# Designing a minibinder against a turtle endonuclease domain protein

Target sequence: MSHRTMDWLMPLGCVSLWVGLVLSEVGLFSRCYDYFYKDVEPHGFATPDTAEICQRYSNLYHFATLYDRPQRIPRWSAYTLDLPGGVQTKPRCSDLVCPQLAHPHESPDMTKEADSTLSLNERRSSQAINEDYEDTSYDRGHLNPNAFQCNVGRTATFTLTNAAPMDPCFNRVRWAKLEEALKRQLTGSCRNVGGKPYLVTGAVPKWDRNRPYNRVSVPSHIWTAVCCDHEDNNCKFSFAFIGENKEVSSLQIIPVEQLNTELSHLYKTLEPVKVFTDDWDPTACPREPPKWLAPPQRVSLL

Starting binder sequence: MAARSLELFIRFFAAAFSPEEKERIQEAWDSGNLEEVARFFRDFLRENGRGHYLELAEFFFEEDAEERRRRR

A model of the two together, with the target as the first chain:
Amino acid sequence: MSHRTMDWLMPLGCVSLWVGLVLSEVGLFSRCYDYFYKDVEPHGFATPDTAEICQRYSNLYHFATLYDRPQRIPRWSAYTLDLPGGVQTKPRCSDLVCPQLAHPHESPDMTKEADSTLSLNERRSSQAINEDYEDTSYDRGHLNPNAFQCNVGRTATFTLTNAAPMDPCFNRVRWAKLEEALKRQLTGSCRNVGGKPYLVTGAVPKWDRNRPYNRVSVPSHIWTAVCCDHEDNNCKFSFAFIGENKEVSSLQIIPVEQLNTELSHLYKTLEPVKVFTDDWDPTACPREPPKWLAPPQRVSLL
Amino acid sequence: MAARSLELFIRFFAAAFSPEEKERIQEAWDSGNLEEVARFFRDFLRENGRGHYLELAEFFFEEDAEERRRRR
């Protein structure tokens, strides 16, 4: 009676569930700890229906994603900055074999669906597929942006398990420009001074049962948390952004602790969100920003 | 809400301003002199060891300038 596995015959679609976690081959996060600040994954986001994906492409693990299976979007992707150029001790991105010989004959949209051994139904039952974005008003908004990665790692960002539907005005005008500014800032103020940047970008699923594309959630908010780890506490820093996923939206820059509080509410979590583990030193960098106060309800700028 | 992203970005540092700095940036803001707000804020970031926000400051100033052009 302690073993009842034989009465538990999986539906014919369960095979697709196991393989459908793997448009790229999936490991547990244990292969991806290098992409987490202090080897600790973001806390508070997982449910029984989420899947841990260590994103693998070309036999390498490139970043980590927590995937929301019912909503068919990532809740977050955790990644680092891997760029050619700038001052590095390893200028070797140019020495890697370029995958363009493998890719010149593939679709420019980099979907890899054509190479899958899964049937269409198996892919559809487990994840968003390329059809879910065709002829929609939404972009494939990638959480780990290709511009932050190089070579094979750049190609790996195009997996649909790293994409959520994003408003094209928000994505192309505001979010893309923020990503460019963030890339420059982290290159200059973190990587080039011997630090390591850690990033987590996420999407908040909408729970609206009448959503326009009944298979894939259009997220309500997009957010990013950033920290620069450095052996010199004076050079560590962190901050976060959050914005509504709509044409007219204001982006908020906030401390990571405030993001944790807002995400706990937005995701309706059972436990408090903690994107980065708590060993963050608030005295890092001379003249750190003091504690943030909530804006007054009706006051001048200051 | 309708709060501008630039306003929210400046408020991110509000508790770090000295009383004199608050007065200066508030006067520039109230007069609509956005260029003086930007110069003051960049200098504030540099002088207070917050240079890791400079690229983001430029982003928020440009975002506000684009929004003003669109809303004419």

The target is endonuclease domain-containing 1 protein-like from Testudines, possibly a single domain of it. Its site combines a helix bearing Arg174, Lys177, Arg184 and Gln185 with strands bearing Phe237, Phe239, Phe241 and Ile253. The 72-residue binder meets it mainly through its own helices 1 and 4. All structures and outcomes here are computed predictions, untested by experiment.

Each variant alters the incumbent, the best design so far.

## Around the target's Leu251 and Ile253

Does Leu8→Ser give the target a stronger predicted partner than the starting design? Yes, a far stronger one. Leu8, in binder helix 1, only grazes the target's Ser250, Leu251 and Gln252. Serine packs against Gln252 and hydrogen-bonds to the Ile253 backbone. The pose shifts, and binder Ala3 gains a backbone hydrogen bond to Gln252. A small polar side chain probably suits this strand's exposed backbone. This variant becomes the incumbent.

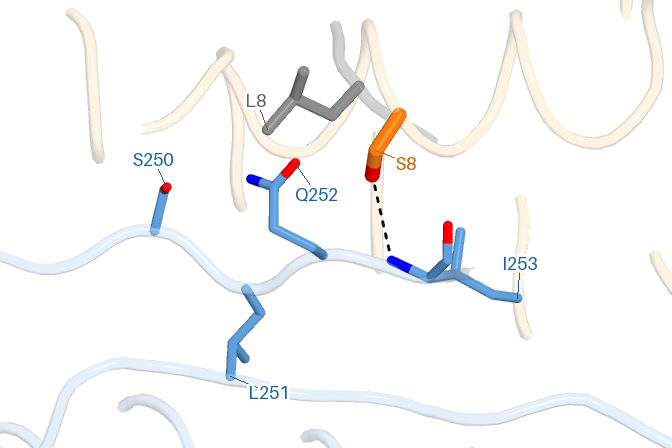
Leu8→Ser beside Ser250, Leu251, Gln252 and Ile253, with the old side chain gray, the new one orange and target residues blue. In every panel, a dashed line is a polar contact in that particular model; the text counts only contacts that most of the models share.

If the incumbent acquires Phe59→Leu, which way does predicted binding move? Sharply downward. Phe59, in helix 4, rests on the target's Lys177, Leu178, Ala181 and Leu251. Leucine keeps only Lys177 and Leu178, and the shifted binder loses Ala3's hydrogen bonds. The ring's breadth seems necessary to span this patch.

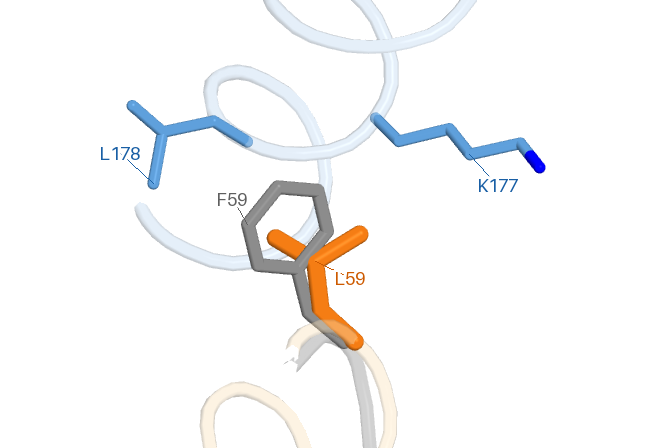
Phe59→Leu with target Lys177 and Leu178, the old binder overlaid on the new pose.

Is predicted binding gained or reduced with Phe13→Val? Reduced. In helix 1, Phe13 brushes the target's Thr283, while valine, in a shifted pose, brushes Leu293. Such faint contacts do not explain the loss.

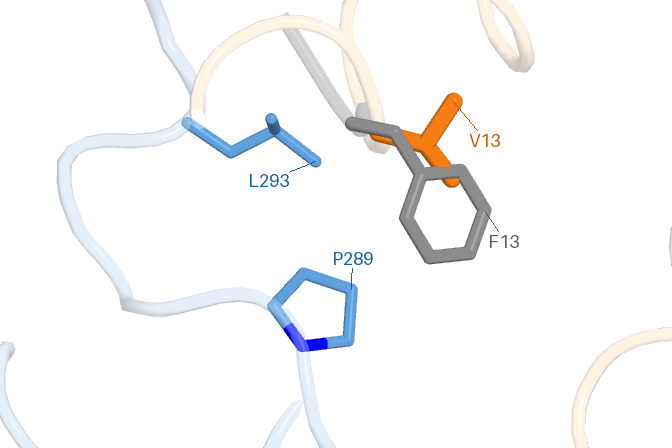
Phe13→Val with target Pro289 and Leu293, the old binder overlaid on the new pose.

Is Ser8→Ile expected to help or hurt the interaction? Hurt, and badly. Isoleucine packs on the target's Ile253 and Trp292 but cannot make serine's side-chain hydrogen bond. The pose moves, and binder Ala3 and Ser5 lose their bonds to the Ser250–Gln252 stretch. Like the original leucine, it suggests that hydrophobic bulk here disrupts a polar fit.

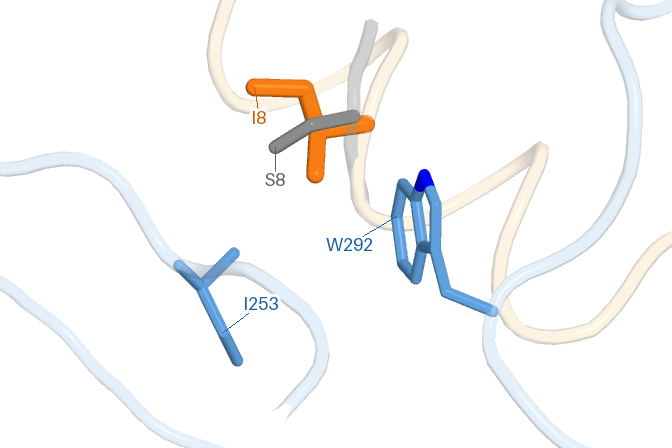
Ser8→Ile with target Ile253 and Trp292, the old binder overlaid on the new pose.

## Helix 4 and the hydrophobic face

True or false: the Arg50→Lys variant and the incumbent are predicted to bind about equally? True. Arg50, early in helix 4, hydrogen-bonds to the backbone of target Thr283, whereas lysine merely skims Ala284. That bond may be dispensable, or offset by binder His52's new contacts with Gln185 and Phe237. The incumbent keeps arginine.

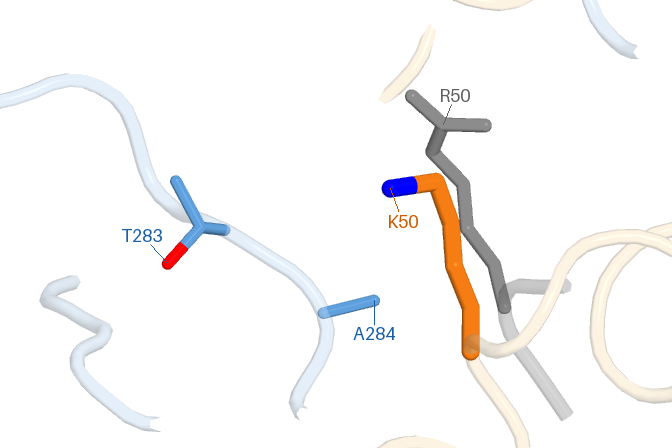
Arg50→Lys near target Thr283 and Ala284.

Does Tyr53→Leu strengthen modelled binding? No, it weakens it. Tyr53, in helix 4, packs against the target's Phe239, while leucine touches Gln185 instead. Losing the contact between aromatic rings is a plausible cause.

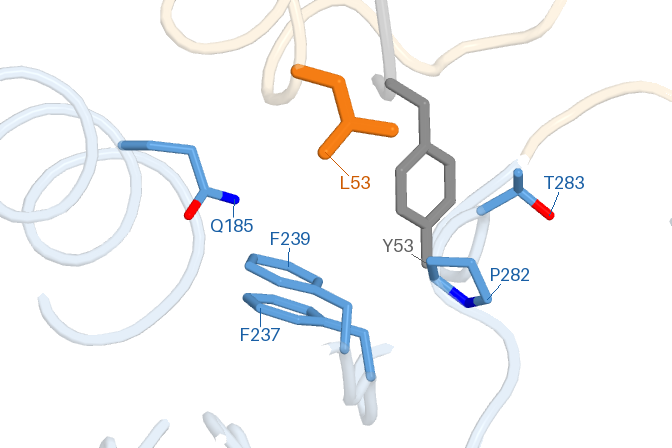
Tyr53→Leu among target Gln185, Phe237, Phe239, Pro282 and Thr283.

Does Phe59→Asp make a stronger partner in the prediction? No, a far weaker one. The variant cannot be placed confidently on the target, so its contacts are unknown. Although target Lys177 offers a positive charge nearby, a short carboxylate is probably a poor replacement for a ring covering Leu178, Ala181 and Leu251.

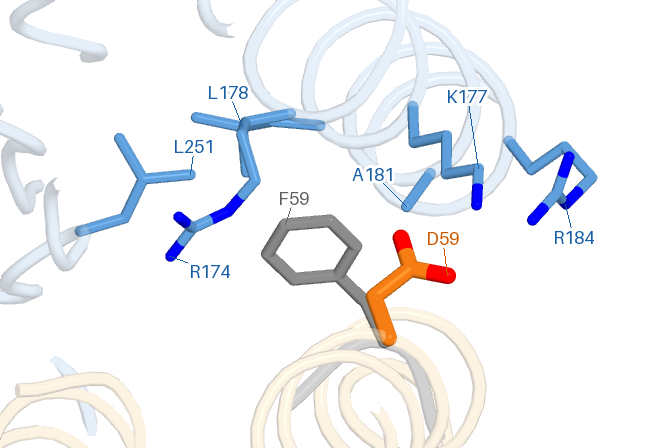
Phe59→Asp overlaid on the earlier pose, with target Arg174, Lys177, Leu178, Ala181, Arg184 and Leu251.

Suppose the incumbent takes on Tyr53→Val: where is binding expected to go? Downward. Valine gives up the packing on target Phe239 and finds no lasting contact of its own. With leucine also falling short, this position appears to need a ring's reach.

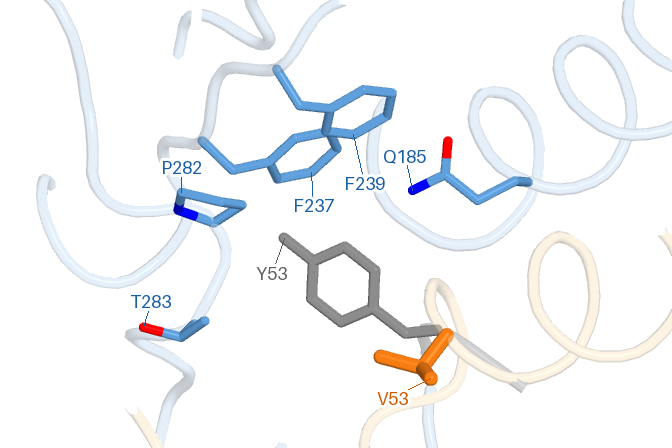
Tyr53→Val among target Gln185, Phe237, Phe239, Pro282 and Thr283.

## Helix 1 and the binder's N-terminus

Does computed binding rise or fall with Phe9→Tyr? It falls. Both rings pack on the target's Ile253 from helix 1, though the pose shifts. The contacts leave the loss unexplained, but the added hydroxyl may be unwelcome in nonpolar surroundings.

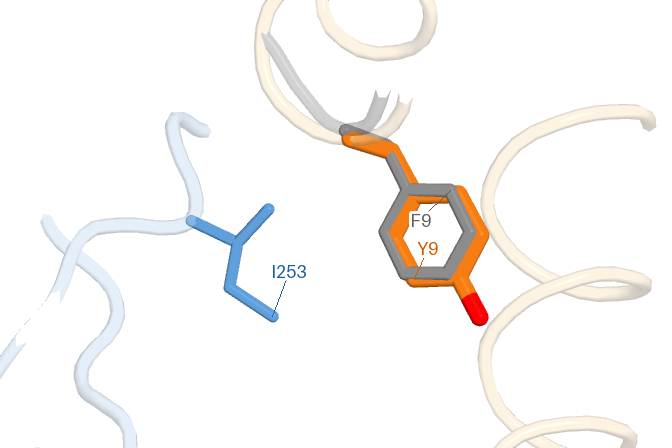
Phe9→Tyr with target Ile253, the old binder overlaid on the new pose.

Would Ser5→Met help or hurt the modelled interaction? Hurt. Ser5, in helix 1, hydrogen-bonds to the backbone of target Leu251, and methionine trades that bond for packing on the same residue. Binder Ala3 also loses its bonds to Ser250 and Gln252. As at position 8, a small hydroxyl seems to serve better than hydrophobic bulk.

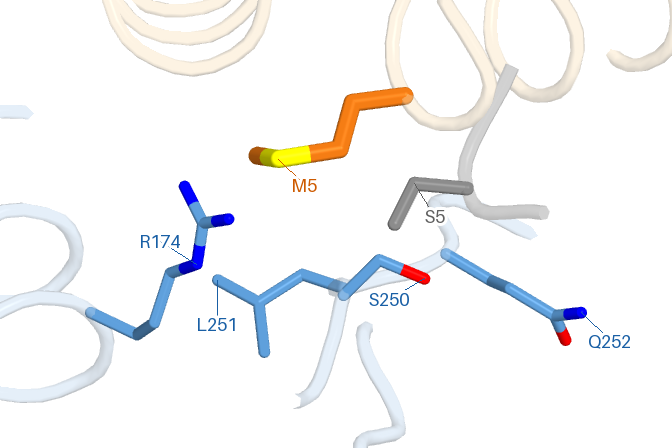
Ser5→Met near target Arg174, Ser250, Leu251 and Gln252.

The Ala16→Leu variant roughly matches the incumbent in predicted binding: true or false? True. Neither side chain keeps in contact with the target from this spot in helix 1, so the extra bulk presumably has nothing to engage. Contacts gained elsewhere bring no clear benefit, and alanine stays.

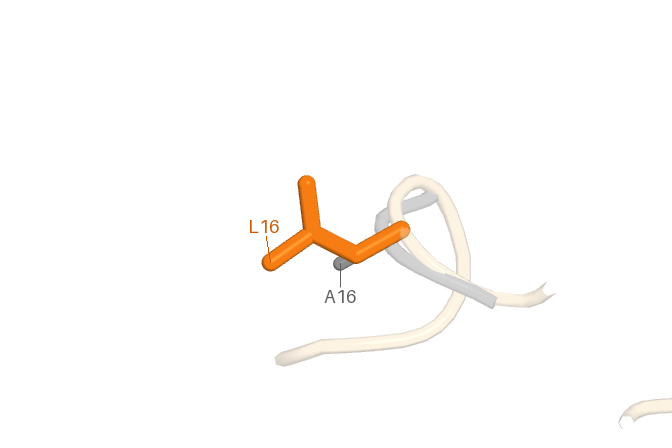
Ala16→Leu, the old binder overlaid on the new pose, with no target residue near enough to draw.

Is Met1→Arg predicted to strengthen binding? No, it stays about the same. Met1, at the binder's tip, lies against target Glu244. Arginine makes no steady contact, despite its complementary charge. This end probably contributes little, and the substitution is not kept.

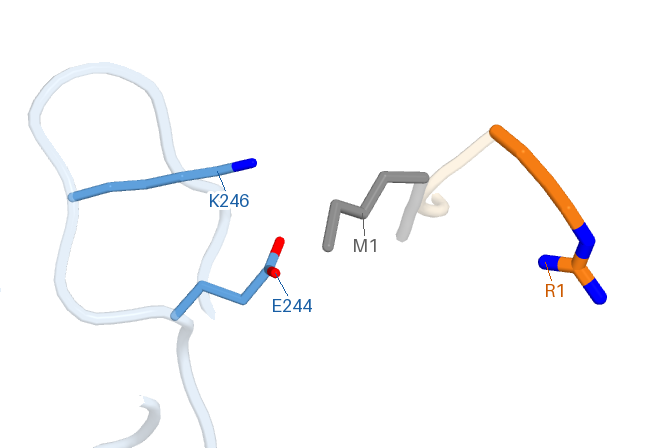
Met1→Arg near target Glu244 and Lys246.

Does the target get a stronger predicted partner from Phe9→Asn? No, a much weaker one. Asparagine still touches target Ile253 and adds a hydrogen bond to its backbone. However, the pose shifts, binder Ala3 loses its hydrogen bonds and Ser8 leaves Gln252. Together with the tyrosine result, this suggests that position 9 prefers a purely nonpolar ring.

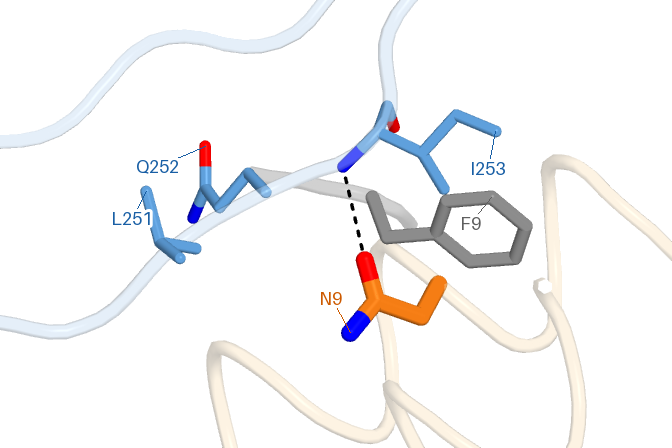
Phe9→Asn beside target Leu251, Gln252 and Ile253.

## Along the target's helix

If the incumbent acquires His52→Lys, which way does computed binding move? Upward. His52, in helix 4, packs on target Ser189. In the shifted pose, Lys52 packs on Phe237 and hydrogen-bonds through its backbone to Gln185, which binder Glu55 now also touches. Lysine's long, flexible chain may lie well against the ring. Yet histidine makes the same contacts in several variants that bring no gain, so the explanation is incomplete. This variant becomes the incumbent.

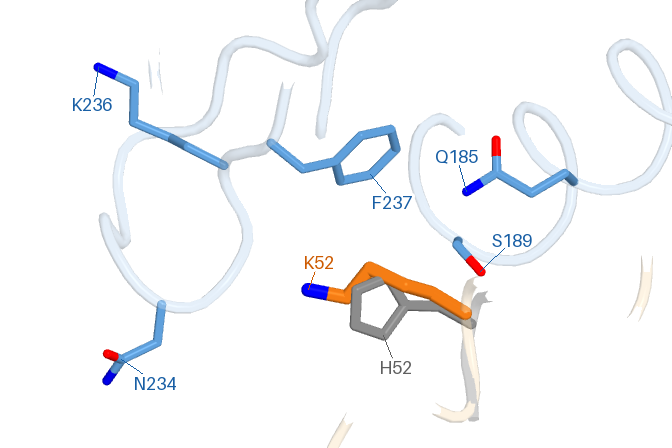
His52→Lys with target Gln185, Ser189, Asn234, Lys236 and Phe237, the old binder overlaid on the new pose.

Is binding expected to be gained or reduced with Glu67→Asp? Reduced. Glu67, late in helix 4, packs on target Ser250, while the shorter aspartate forms a salt bridge with Arg174 instead. An exposed ion pair may not repay the lost packing, and aspartate is also less favorable in a helix.

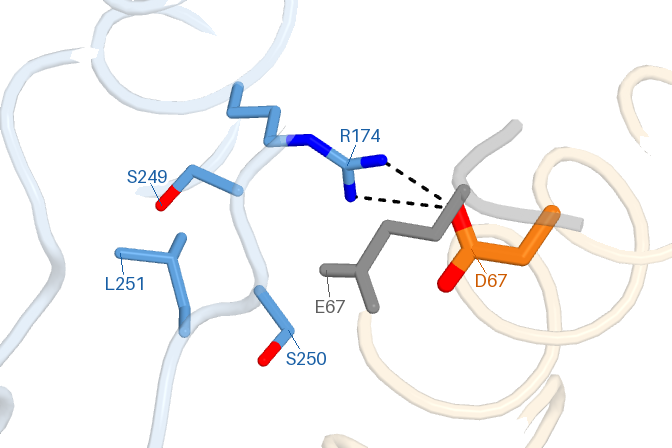
Glu67→Asp near target Arg174, Ser249, Ser250 and Leu251.

Does Glu55→Pro help or hurt in the prediction? It hurts. Proline preserves the packing on target Arg184 and Gln185 but loses the salt bridge to Arg184. It may also strain helix 4, so the missing charge need not be the whole cause.

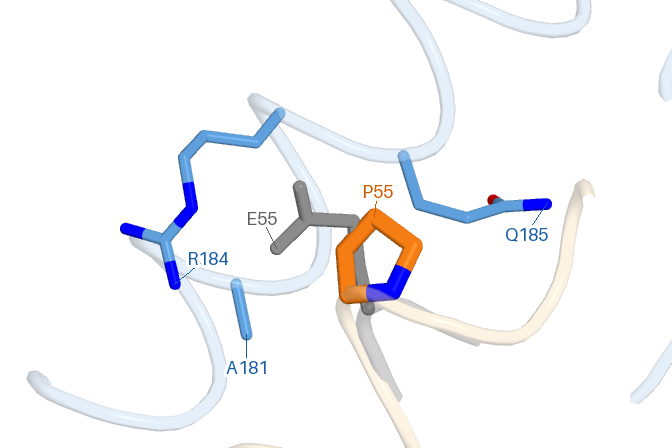
Glu55→Pro beside target Ala181, Arg184 and Gln185.

True or false: the Glu63→Trp variant is predicted to bind about as well as the incumbent? False; it is expected to bind far worse. Glu63, in helix 4, forms a salt bridge with target Arg174. Tryptophan packs on Arg174 and Leu251 but leaves that charge without its partner. The added surface apparently cannot replace the ion pair.

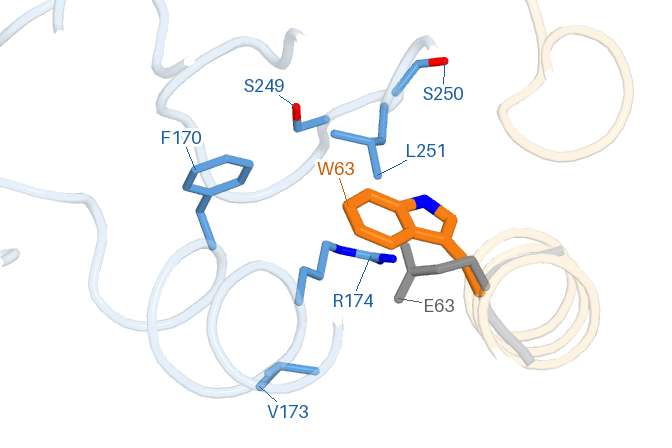
Glu63→Trp among target Phe170, Val173, Arg174, Ser249, Ser250 and Leu251.

## The whole interface

The best design overall carries Leu8→Ser/His52→Lys. It is predicted to bind far better than the starting design, with a confidently modelled interface.

Final binder sequence: MAARSLESFIRFFAAAFSPEEKERIQEAWDSGNLEEVARFFRDFLRENGRGKYLELAEFFFEEDAEERRRRR

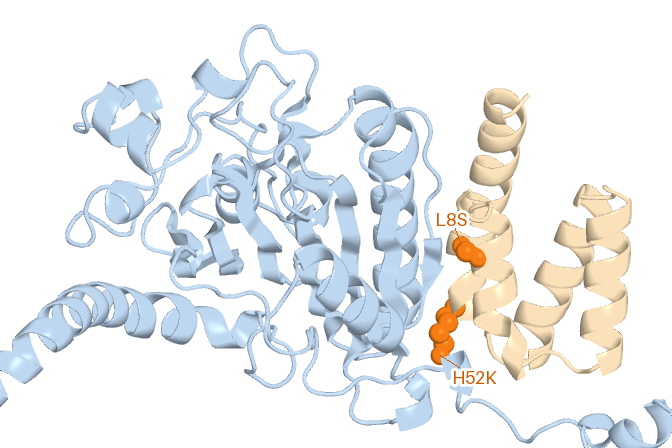
The final complex, with the target pale blue, the binder pale orange and the substituted side chains as orange spheres.

What does this target want from a binder? Along its Ser250–Ile253 stretch, the predictions favor small polar residues: serines at binder positions 5 and 8 that bond to the target's backbone, accompanied by hydrogen bonds from Ala3's backbone.

On the hydrophobic face they favor aromatic rings, with binder Phe9 on Ile253, Tyr53 on Phe239, and Phe59 across Lys177, Leu178, Ala181 and Leu251. Binder Phe12, Leu56 and Phe60 also pack here, though no variant tests them. Around the rim they favor Lys52 against Phe237, and glutamates at 55, 63 and 67 facing Arg184, Arg174 and Ser250 respectively.

The predictions argue against hydrophobic bulk at binder positions 5 and 8, polar groups at 9, smaller side chains at 13, 53, 59 and 67, and giving up the salt bridges at 55 and 63. The substitutions tried at 1, 16 and 50 make little difference.